Side-chain replacements in a nanobody directed at a LuxR family regulator

The target is a LuxR family transcriptional regulator from an unclassified Streptomyces, or possibly one domain of it: MCEAATEGRLRAPGDPDGIPLLTGRERQTLFLVGTGAGNRLIARRLGISERTVRAHLSNAVRKIGVRSRAEAAVFAFAYLDLVDIPAAAEPR

The starting binder is a nanobody (VHH) of 115 residues: QLQLVESGGGLVQAGGSMRLSCAASRNSNIFIMGWHRQAPGKQRELVAKILGGFILYADSVKGRFTISRDNTKNTVYLQMNSLKVEDTAVYYCAAIEEGEFVYYWGQGTQVTVSS

A model of the two together, with the target as the first chain:
């Protein structure tokens, strides 16, 4: 990964080809992680338990090939766009 | 509630430079800020965004544009160098707050690059 700020590009960890493998809830969870939200806030926004948030994140990180929440946040920042996220009434 | 106000646009000759500014109406909870642009007849596209120390540029502007952020003034800047006619567009400031699915958008500022 090239992280040199002088190039003006951040090369994020993970594999964006994993994005189509994410469920709607996994995409929403990952996106909110990328905004800096903690699990409690994510759980409130999605109307689910924190345990369920952790499960979604665990599944998402496996699919996108990262190893930590910090890497997931950088991945979401780099690769997810709001247009790729289901509306508030999310599909399964 | 959150308002973003862009400034600094206008007319510039190709090869020239221009700096855009965007001020946010409140301080806390803004985590991602950035710039998008929309040329006539095209979809809005990302130009650059910034989150803390992480910066992402569109390939078309990399090496020519620089985004920076002054958190003490809740302001993001876009320095545009080596401007090309294809950079002509309305430039929109954008922000995403922690835990939100919604971009907040400014009203846009026109940048016109003449040959």
């Amino acid at each position: 990964m090239c992280e040199a700020a002088t190039e003006g590009r951040l090369r994020a960890p993970g594999d964006p080809d994993g994005i189509p493998l994410l469920t709607g809830r996994e995409r929403q969870t990952l996106f909110l992680v990328g905004t800096g939200a903690g699990n409690r806030l994510i759980a409130r926004r999605l109307g689910i338990s924190e345990r369920t948030v952790r499960a979604h994140l665990s599944n998402a990180v496996r699919k996108i090939g990262v190893r930590s929440r910090a890497e997931a946040a950088v991945f979401a920042f780099a690769y997810l766009d709001l247009v790729d996220i289901p509306a508030a009434a999310e599909p399964r | 509630q959150l308002q973003l106000v862009e400034s600094g646009g206008g007319l510039v000759q190709a090869g020239g430079s221009m700096r855009l500014s965007c001020a946010a109406s409140r301080n806390s909870n803004i985590f991602i800020m950035g710039w998008h642009r929309q040329a006539p007849g095209k979809q809005r596209e990302l130009v650059a965004k910034i989150l803390g120390g992480f910066i992402l540029y569109a390939d078309s502007v990399k090496g020519r544009f620089t985004i920076s952020r002054d958190n003490t003034k809740n302001t993001v800047y876009l320095q545009m160098n080596s401007l090309k006619v294809e950079d002509t567009a309305v430039y929109y400031c954008a922000a995403i707050e922690e835990g939100e699915f919604v971009y907040y958008w400014g009203q846009g500022t026109q940048v016109t690059v003449s040959s």

The site is largely helical. In the starting model, the binder's I32 in CDR1 and K49, L51, F54 and L56 in CDR2 gather around target F77. In CDR3, E98 lies against target G36, A37 and L41, the backbone of G99 hydrogen-bonds to target T35 and R45, and E100 forms a salt bridge with the same R45. Binder F101 sits among target Q28, F31, L32, L46 and I85, while binder Y103 rests on target L82. Numbering runs sequentially along each chain and follows no antibody convention.

All structures and binding outcomes here are computed, not measured. Each mutant is built on and compared with the baseline, meaning the best design up to that point.

1. There is reason to expect that K to W at position 49 weakens binding. In the baseline, this CDR2 lysine lies against target F77 and hydrogen-bonds to its backbone. The mutant cannot be placed on the target with confidence, so the cause is uncertain, but a bulky indole is unlikely to reproduce the reach of a flexible amine.

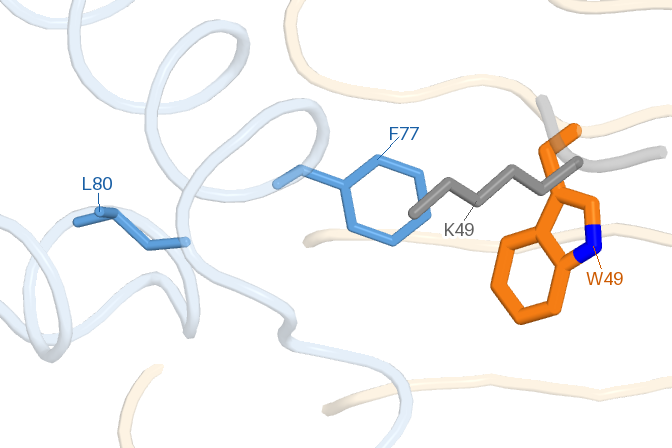
K to W at position 49 beside target F77 and L80, with the old side chain in gray, the new one in orange and target residues in blue. Here and below, any dashes link polar atoms that lie close in one sampled model; only those that persist from model to model count as bonds in the text.

2. For F to L at position 54 together with E to R at position 98, the predicted binding outlook is positive. The CDR2 leucine keeps the phenylalanine's contacts with target V74 and F77. The CDR3 arginine stays against target G36 and A37, gives up L41 in this model and adds a hydrogen bond to the G36 backbone. Neither replacement can be credited alone, and both enter the baseline.

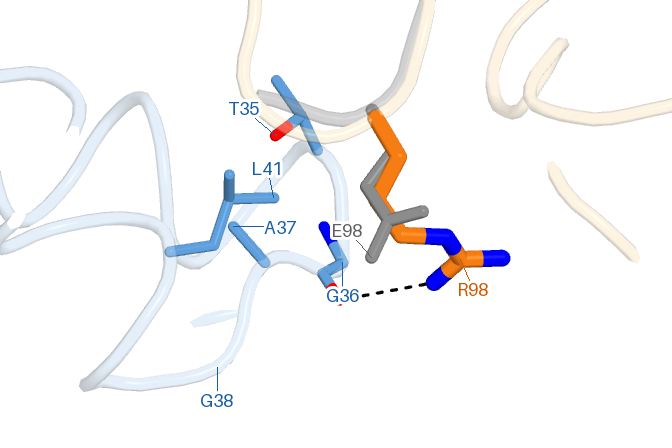
E to R at position 98, with target T35, G36, A37, G38 and L41.

3. Checked computationally, I to L at position 55 with R to Y at position 98 looks like a downgrade. Binder I55 only grazes target L10 and F77, whereas R98 is hydrogen-bonded to the target loop at G36. The mutant yields no reliable placement, which leaves the share of each replacement unresolved.

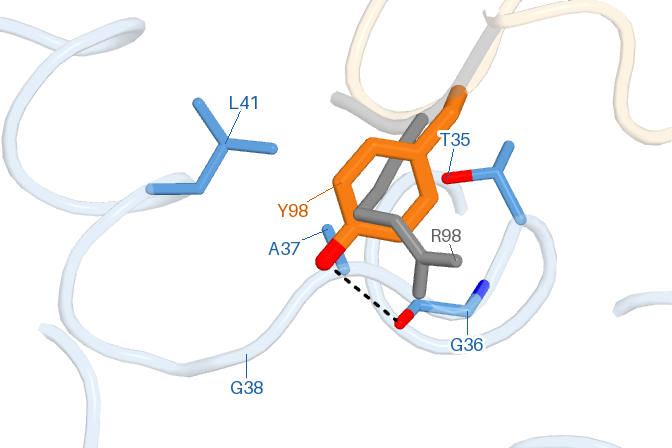
R to Y at position 98, shown near target G36, A37 and L41.

4. If F to K at position 31 and R to Y at position 98 are introduced, binding is predicted to weaken. The binder's F31, in CDR1, covers target G34, T35 and G36, while lysine retains only T35. Y98 hydrogen-bonds to the backbone of target G38 as well as G36 and reaches L41. The added contacts do not rescue the pair, and neither replacement is kept.

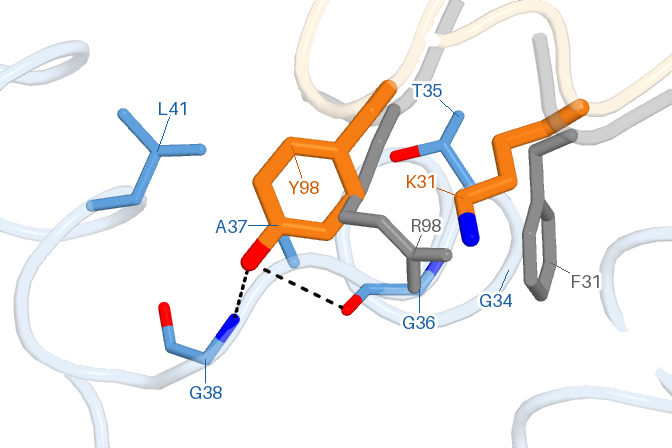
F to K at position 31 and R to Y at position 98, along target G34 to G38 and L41.

5. There is reason to expect that Y to R at position 103 strengthens binding. Like the tyrosine, this CDR3 arginine rests on target L82, but it also forms a salt bridge with target D81. A long chain with a positive tip plausibly suits these neighboring nonpolar and acidic residues. Elsewhere, binder D59 gains a salt bridge with target R9. The replacement is carried forward.

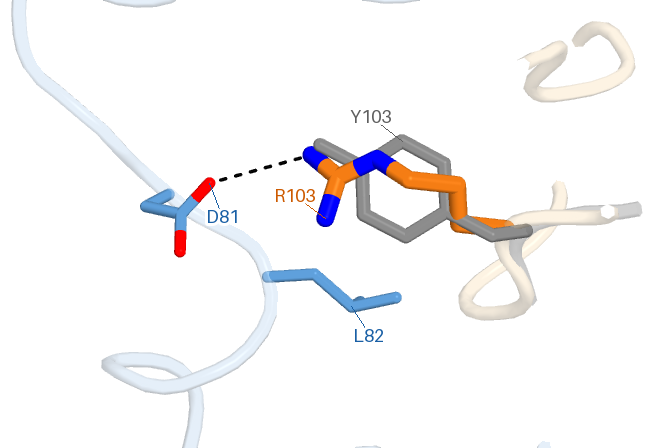
Y to R at position 103, next to target D81 and L82.

6. With G to D at position 99, the computed outlook for binding is strongly negative. The glycine's backbone hydrogen-bonds to target T35 and R45, and no trustworthy complex emerges with aspartate. Such a close approach may leave no room for a side chain, or may require a backbone shape that glycine adopts most easily.

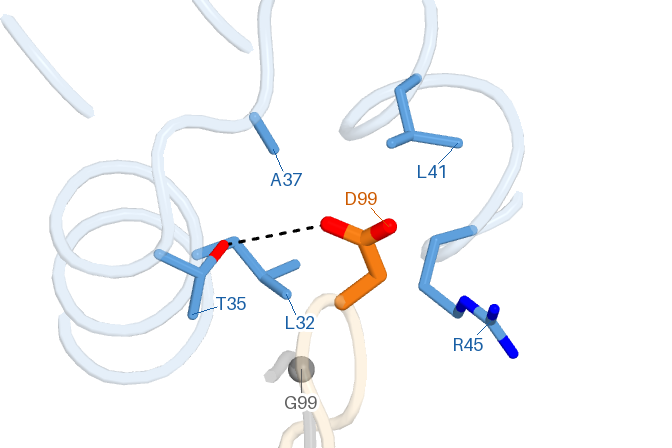
G to D at position 99, among target L32, T35, A37, L41 and R45.

7. In the calculations, R to H at position 98 looks like a step down. In the current baseline, the arginine lies against target G36, A37 and L41. Histidine keeps these contacts and adds hydrogen bonds to the backbone of target T35 and G36, so the local contacts do not explain the decline. Farther away, binder D59 loses its bridge to target R9.

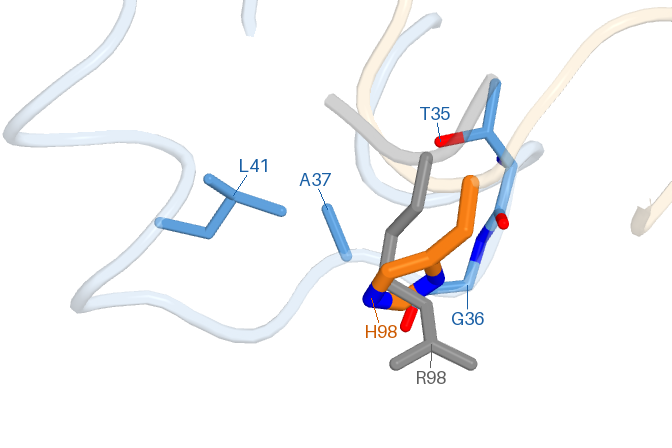
R to H at position 98, with target T35, G36, A37 and L41.

8. If F to T at position 101 is introduced, binding is expected to weaken greatly. The baseline ring occupies a mostly hydrophobic pocket formed by target Q28, F31, L32, L46, L82, I85, A88 and P91. Threonine, probably too small to fill it, reaches only target F31, L32 and L82. The binder also shifts, parting its D59, R98 and R103 from target R9, A37 and L82, respectively.

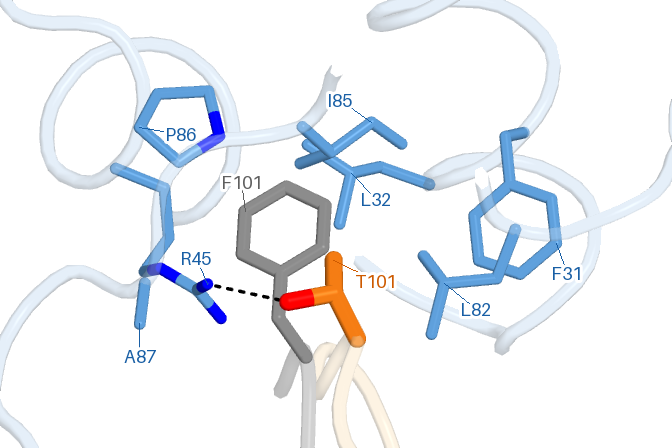
F to T at position 101, near target F31, L32, L82 and I85.

9. Combining L to K at position 56 with E to R at position 100 gives reason to expect weaker binding. Position 56 exchanges packing against target G8 and F77 for a hydrogen bond to the target's A78 backbone. At position 100, the salt bridge to target R45 gives way to neighboring positive charges. Repulsion is a plausible cause, although it is not tested separately. Binder D59 and R98 also lose their respective contacts with target R9 and A37.

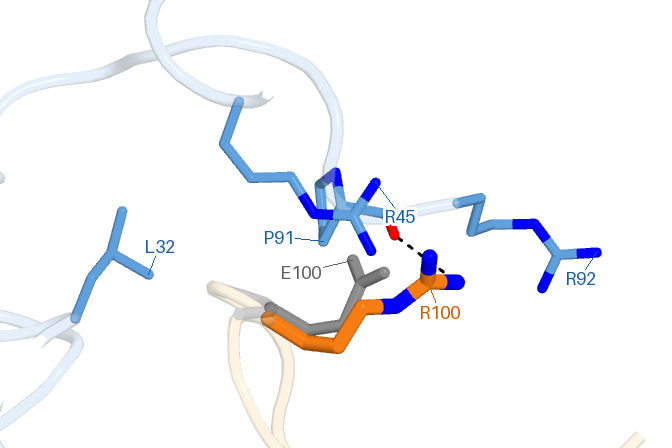
E to R at position 100, with target L32, R45, P91 and R92.

10. For F to Y at position 101, the predicted outlook is sharply negative. Tyrosine still meets target Q28, F31 and L32 but loses the rest of the pocket, including L46 and I85. Binder D59 and K62 no longer lie close to target R9. Since only a hydroxyl is added, the pocket appears to tolerate extra length or polarity poorly.

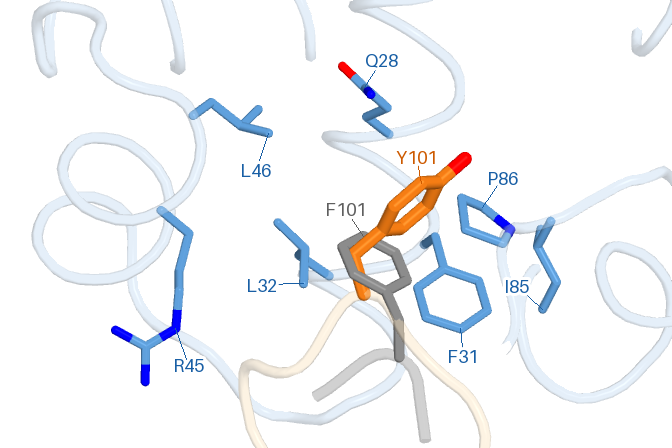
F to Y at position 101, among target Q28, F31, L32, L46 and I85.

11. Assessed computationally, F to T at position 101 with V to P at position 102 looks like a severe downgrade. Binder V102 makes only glancing contact with target L82, and the mutant's position on the target cannot be established. T101 is already very unfavorable alone, so whether proline does further harm by constraining CDR3 remains open.

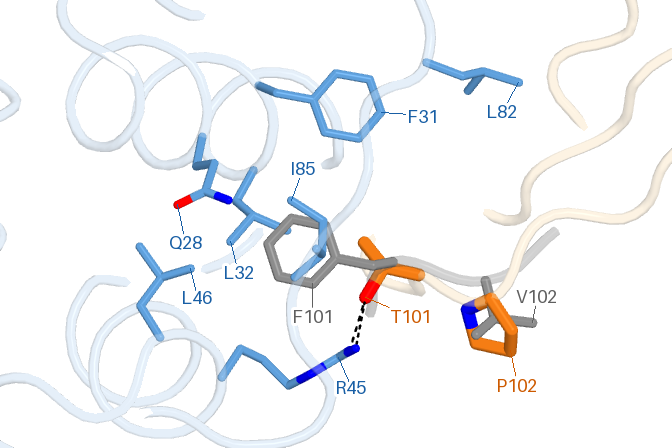
F to T at position 101 and V to P at position 102, with target F31, L32, L82 and I85.

12. If I to W at position 32 and G to D at position 99 are introduced together, predicted binding falls steeply. The original residues supply packing against target F77 and backbone hydrogen bonds to target T35 and R45, respectively. No dependable model shows the new contacts. D99 alone causes a large decline, so little can be concluded about W32.

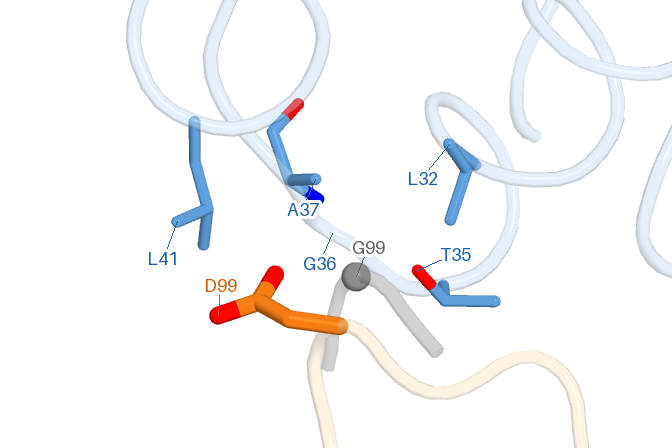
G to D at position 99, beside target L32, T35, G36, A37 and L41.

13. There are grounds to expect that L to N at position 54 weakens binding. Leucine touches both target V74 and F77, whereas asparagine keeps only F77, and binder D59 and K62 lose their proximity to target R9. The two side chains are similar in size, which suggests that this helical surface prefers a nonpolar partner.

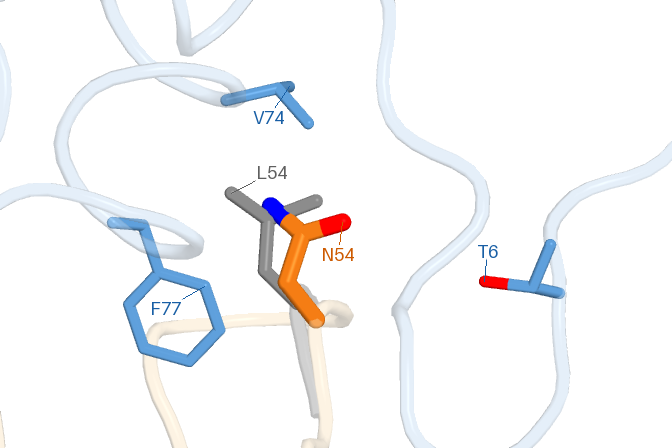
L to N at position 54, with target T6, V74 and F77.

14. For L to M at position 51, the modelled binding outlook is neutral. Both side chains lie against target F77, as befits an exchange between similar hydrophobic residues. The bridge from binder D59 to target R9 disappears without evident cost, making it a doubtful explanation for earlier declines. The baseline retains leucine.

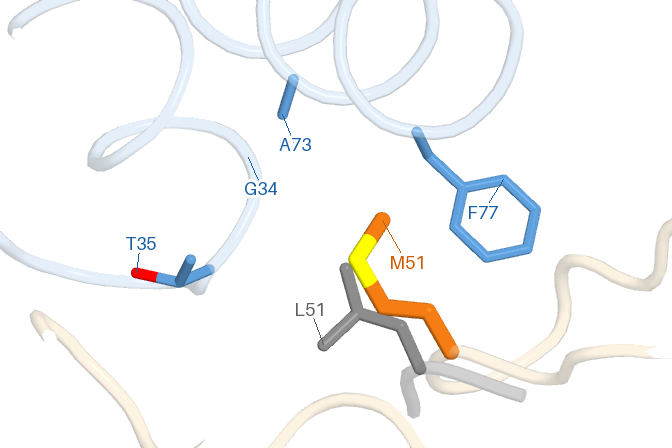
L to M at position 51, near target G34, T35, A73 and F77.

15. Checked by computation, F to G at position 31 looks like a major upgrade. In the current baseline this CDR1 ring only brushes target T35, as does the glycine. The gains lie in CDR2, where binder L51, L56 and Y57 pick up target T35, L10 and G8, respectively, although D59 loses target R9. Removing the ring or loosening the loop may let the binder settle more snugly. G31 joins the baseline.

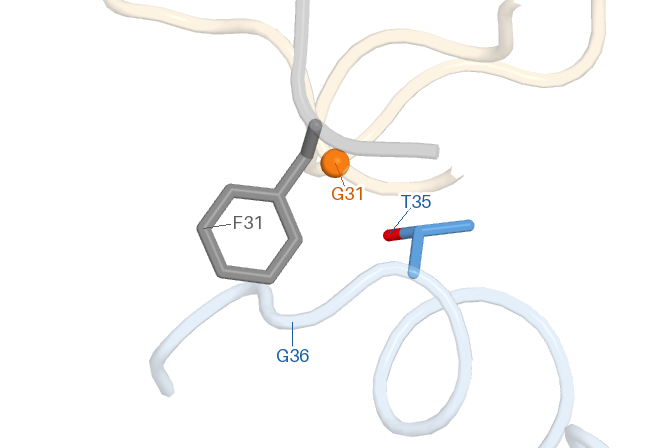
F to G at position 31, beside target T35 and G36.

16. If R to W at position 98 is introduced, binding is predicted to become much weaker. Either residue rests on target G36, and binder G99 even regains a backbone hydrogen bond to target R45 that the current baseline lacks. The contacts leave the loss unexplained, though it agrees with the poor showing of other rings at this position.

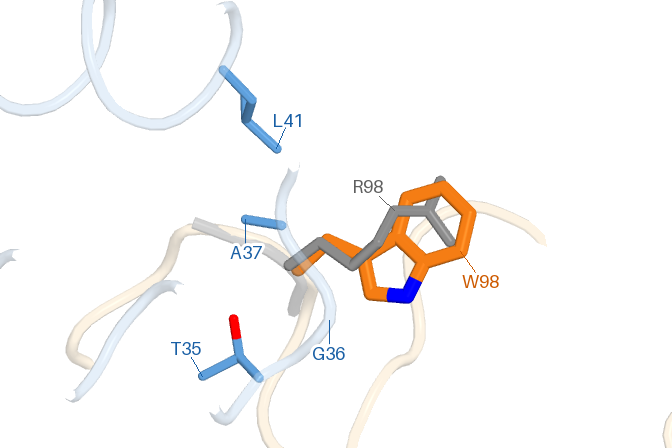
R to W at position 98, with target T35, G36, A37 and L41.

17. There is reason to expect that I to V at position 50 with I to F at position 55 leaves binding about the same. Both CDR2 positions skim target F77 before and after. Position 55 trades a faint contact with target L10 for equally faint ones with E3 and A4, and binder Y57 loses target G8. Their marginal placement may explain the tolerance. Neither replacement is adopted.

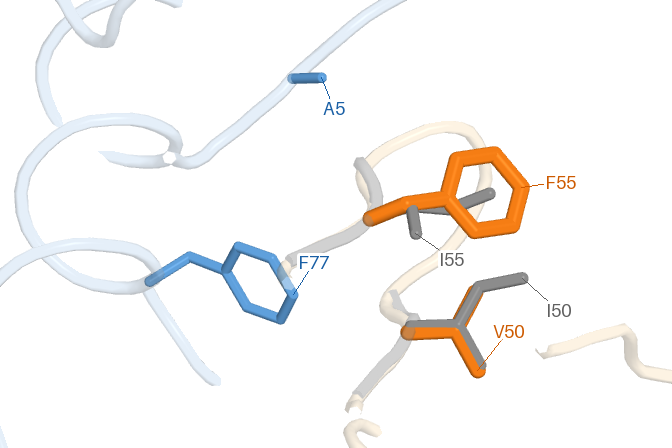
I to V at position 50 and I to F at position 55, near target A5 and F77.

18. With F to W at position 101, the computed outlook is strongly negative. Tryptophan keeps target Q28, F31, L32, L46 and I85 and loses only the packing against R45, to which binder G99 now hydrogen-bonds. So small a difference in contacts does not account for the outcome, but the larger ring may strain the fit.

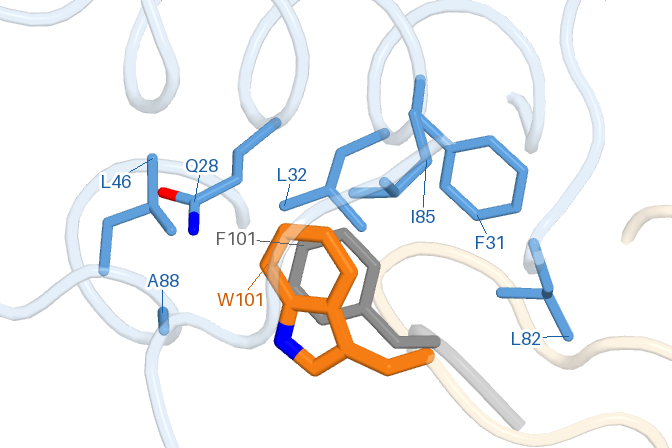
F to W at position 101, among target Q28, F31, L32, L46 and I85.

19. In the model, I to E at position 32 looks like a large downgrade. Isoleucine spans target T35 and F77, while glutamate retains only F77. New contacts from binder I96 to target T35 and from binder G99 to target R45 fail to compensate. A likely reason is the cost of partly burying a carboxylate beside an aromatic ring.

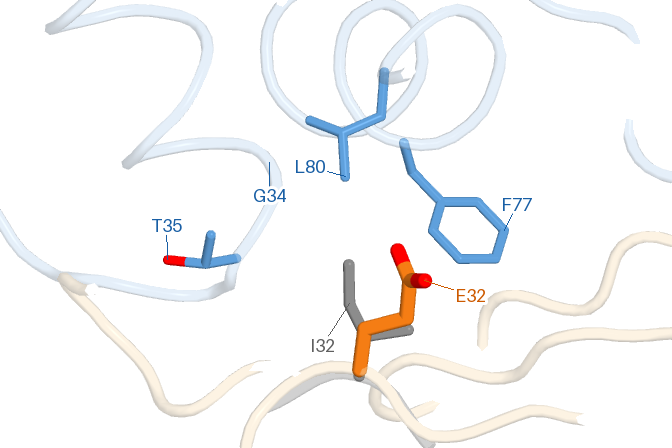
I to E at position 32, with target G34, T35, F77 and L80.

The best design overall is mutant 15, which is predicted to bind far better than the start and has a confidently modelled interface. It carries F to G at position 31, F to L at position 54, E to R at position 98 and Y to R at position 103.

Its sequence is: QLQLVESGGGLVQAGGSMRLSCAASRNSNIGIMGWHRQAPGKQRELVAKILGGLILYADSVKGRFTISRDNTKNTVYLQMNSLKVEDTAVYYCAAIERGEFVRYWGQGTQVTVSS

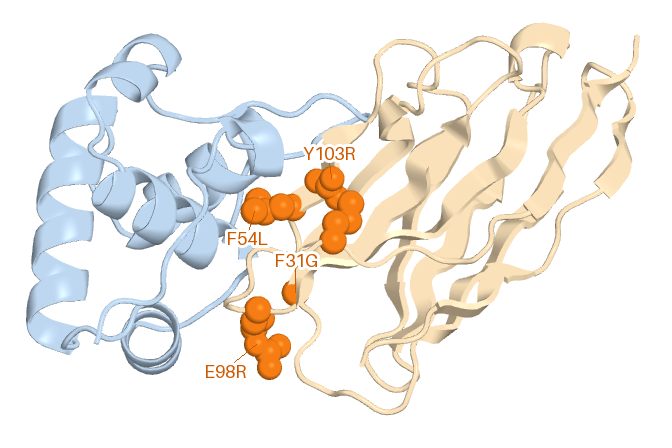
The whole final complex, with the target in pale blue, the binder in pale orange and the side chains that differ from the start as orange spheres.

The predictions favor a binder that engages two regions of this target. In the first, CDR3 places F101 in the pocket around target F31, L32, L46 and I85, where smaller, more polar and larger alternatives all fare much worse. Binder G99 brings the backbone up to target T35, and the flanking charges complement the target, with binder E100 facing R45 and binder R103 facing D81. The evidence for E100 is less direct, since it is only replaced as part of a pair. At position 98, arginine is preferred to the rings examined, even those that make additional hydrogen bonds.

In the second region, the predictions favor nonpolar side chains at binder positions 32, 51, 54 and probably 56 around target F77, with binder K49 reaching its backbone. Position 51 accepts leucine or methionine, positions 50 and 55 tolerate the valine and phenylalanine pair, and position 31 does much better with glycine than with phenylalanine. For predicted binding, the choices to avoid are polar or charged residues at 32 and 54, tryptophan at 49, rings at 98, aspartate at 99, probably a positive charge at 100, and departures from phenylalanine at 101.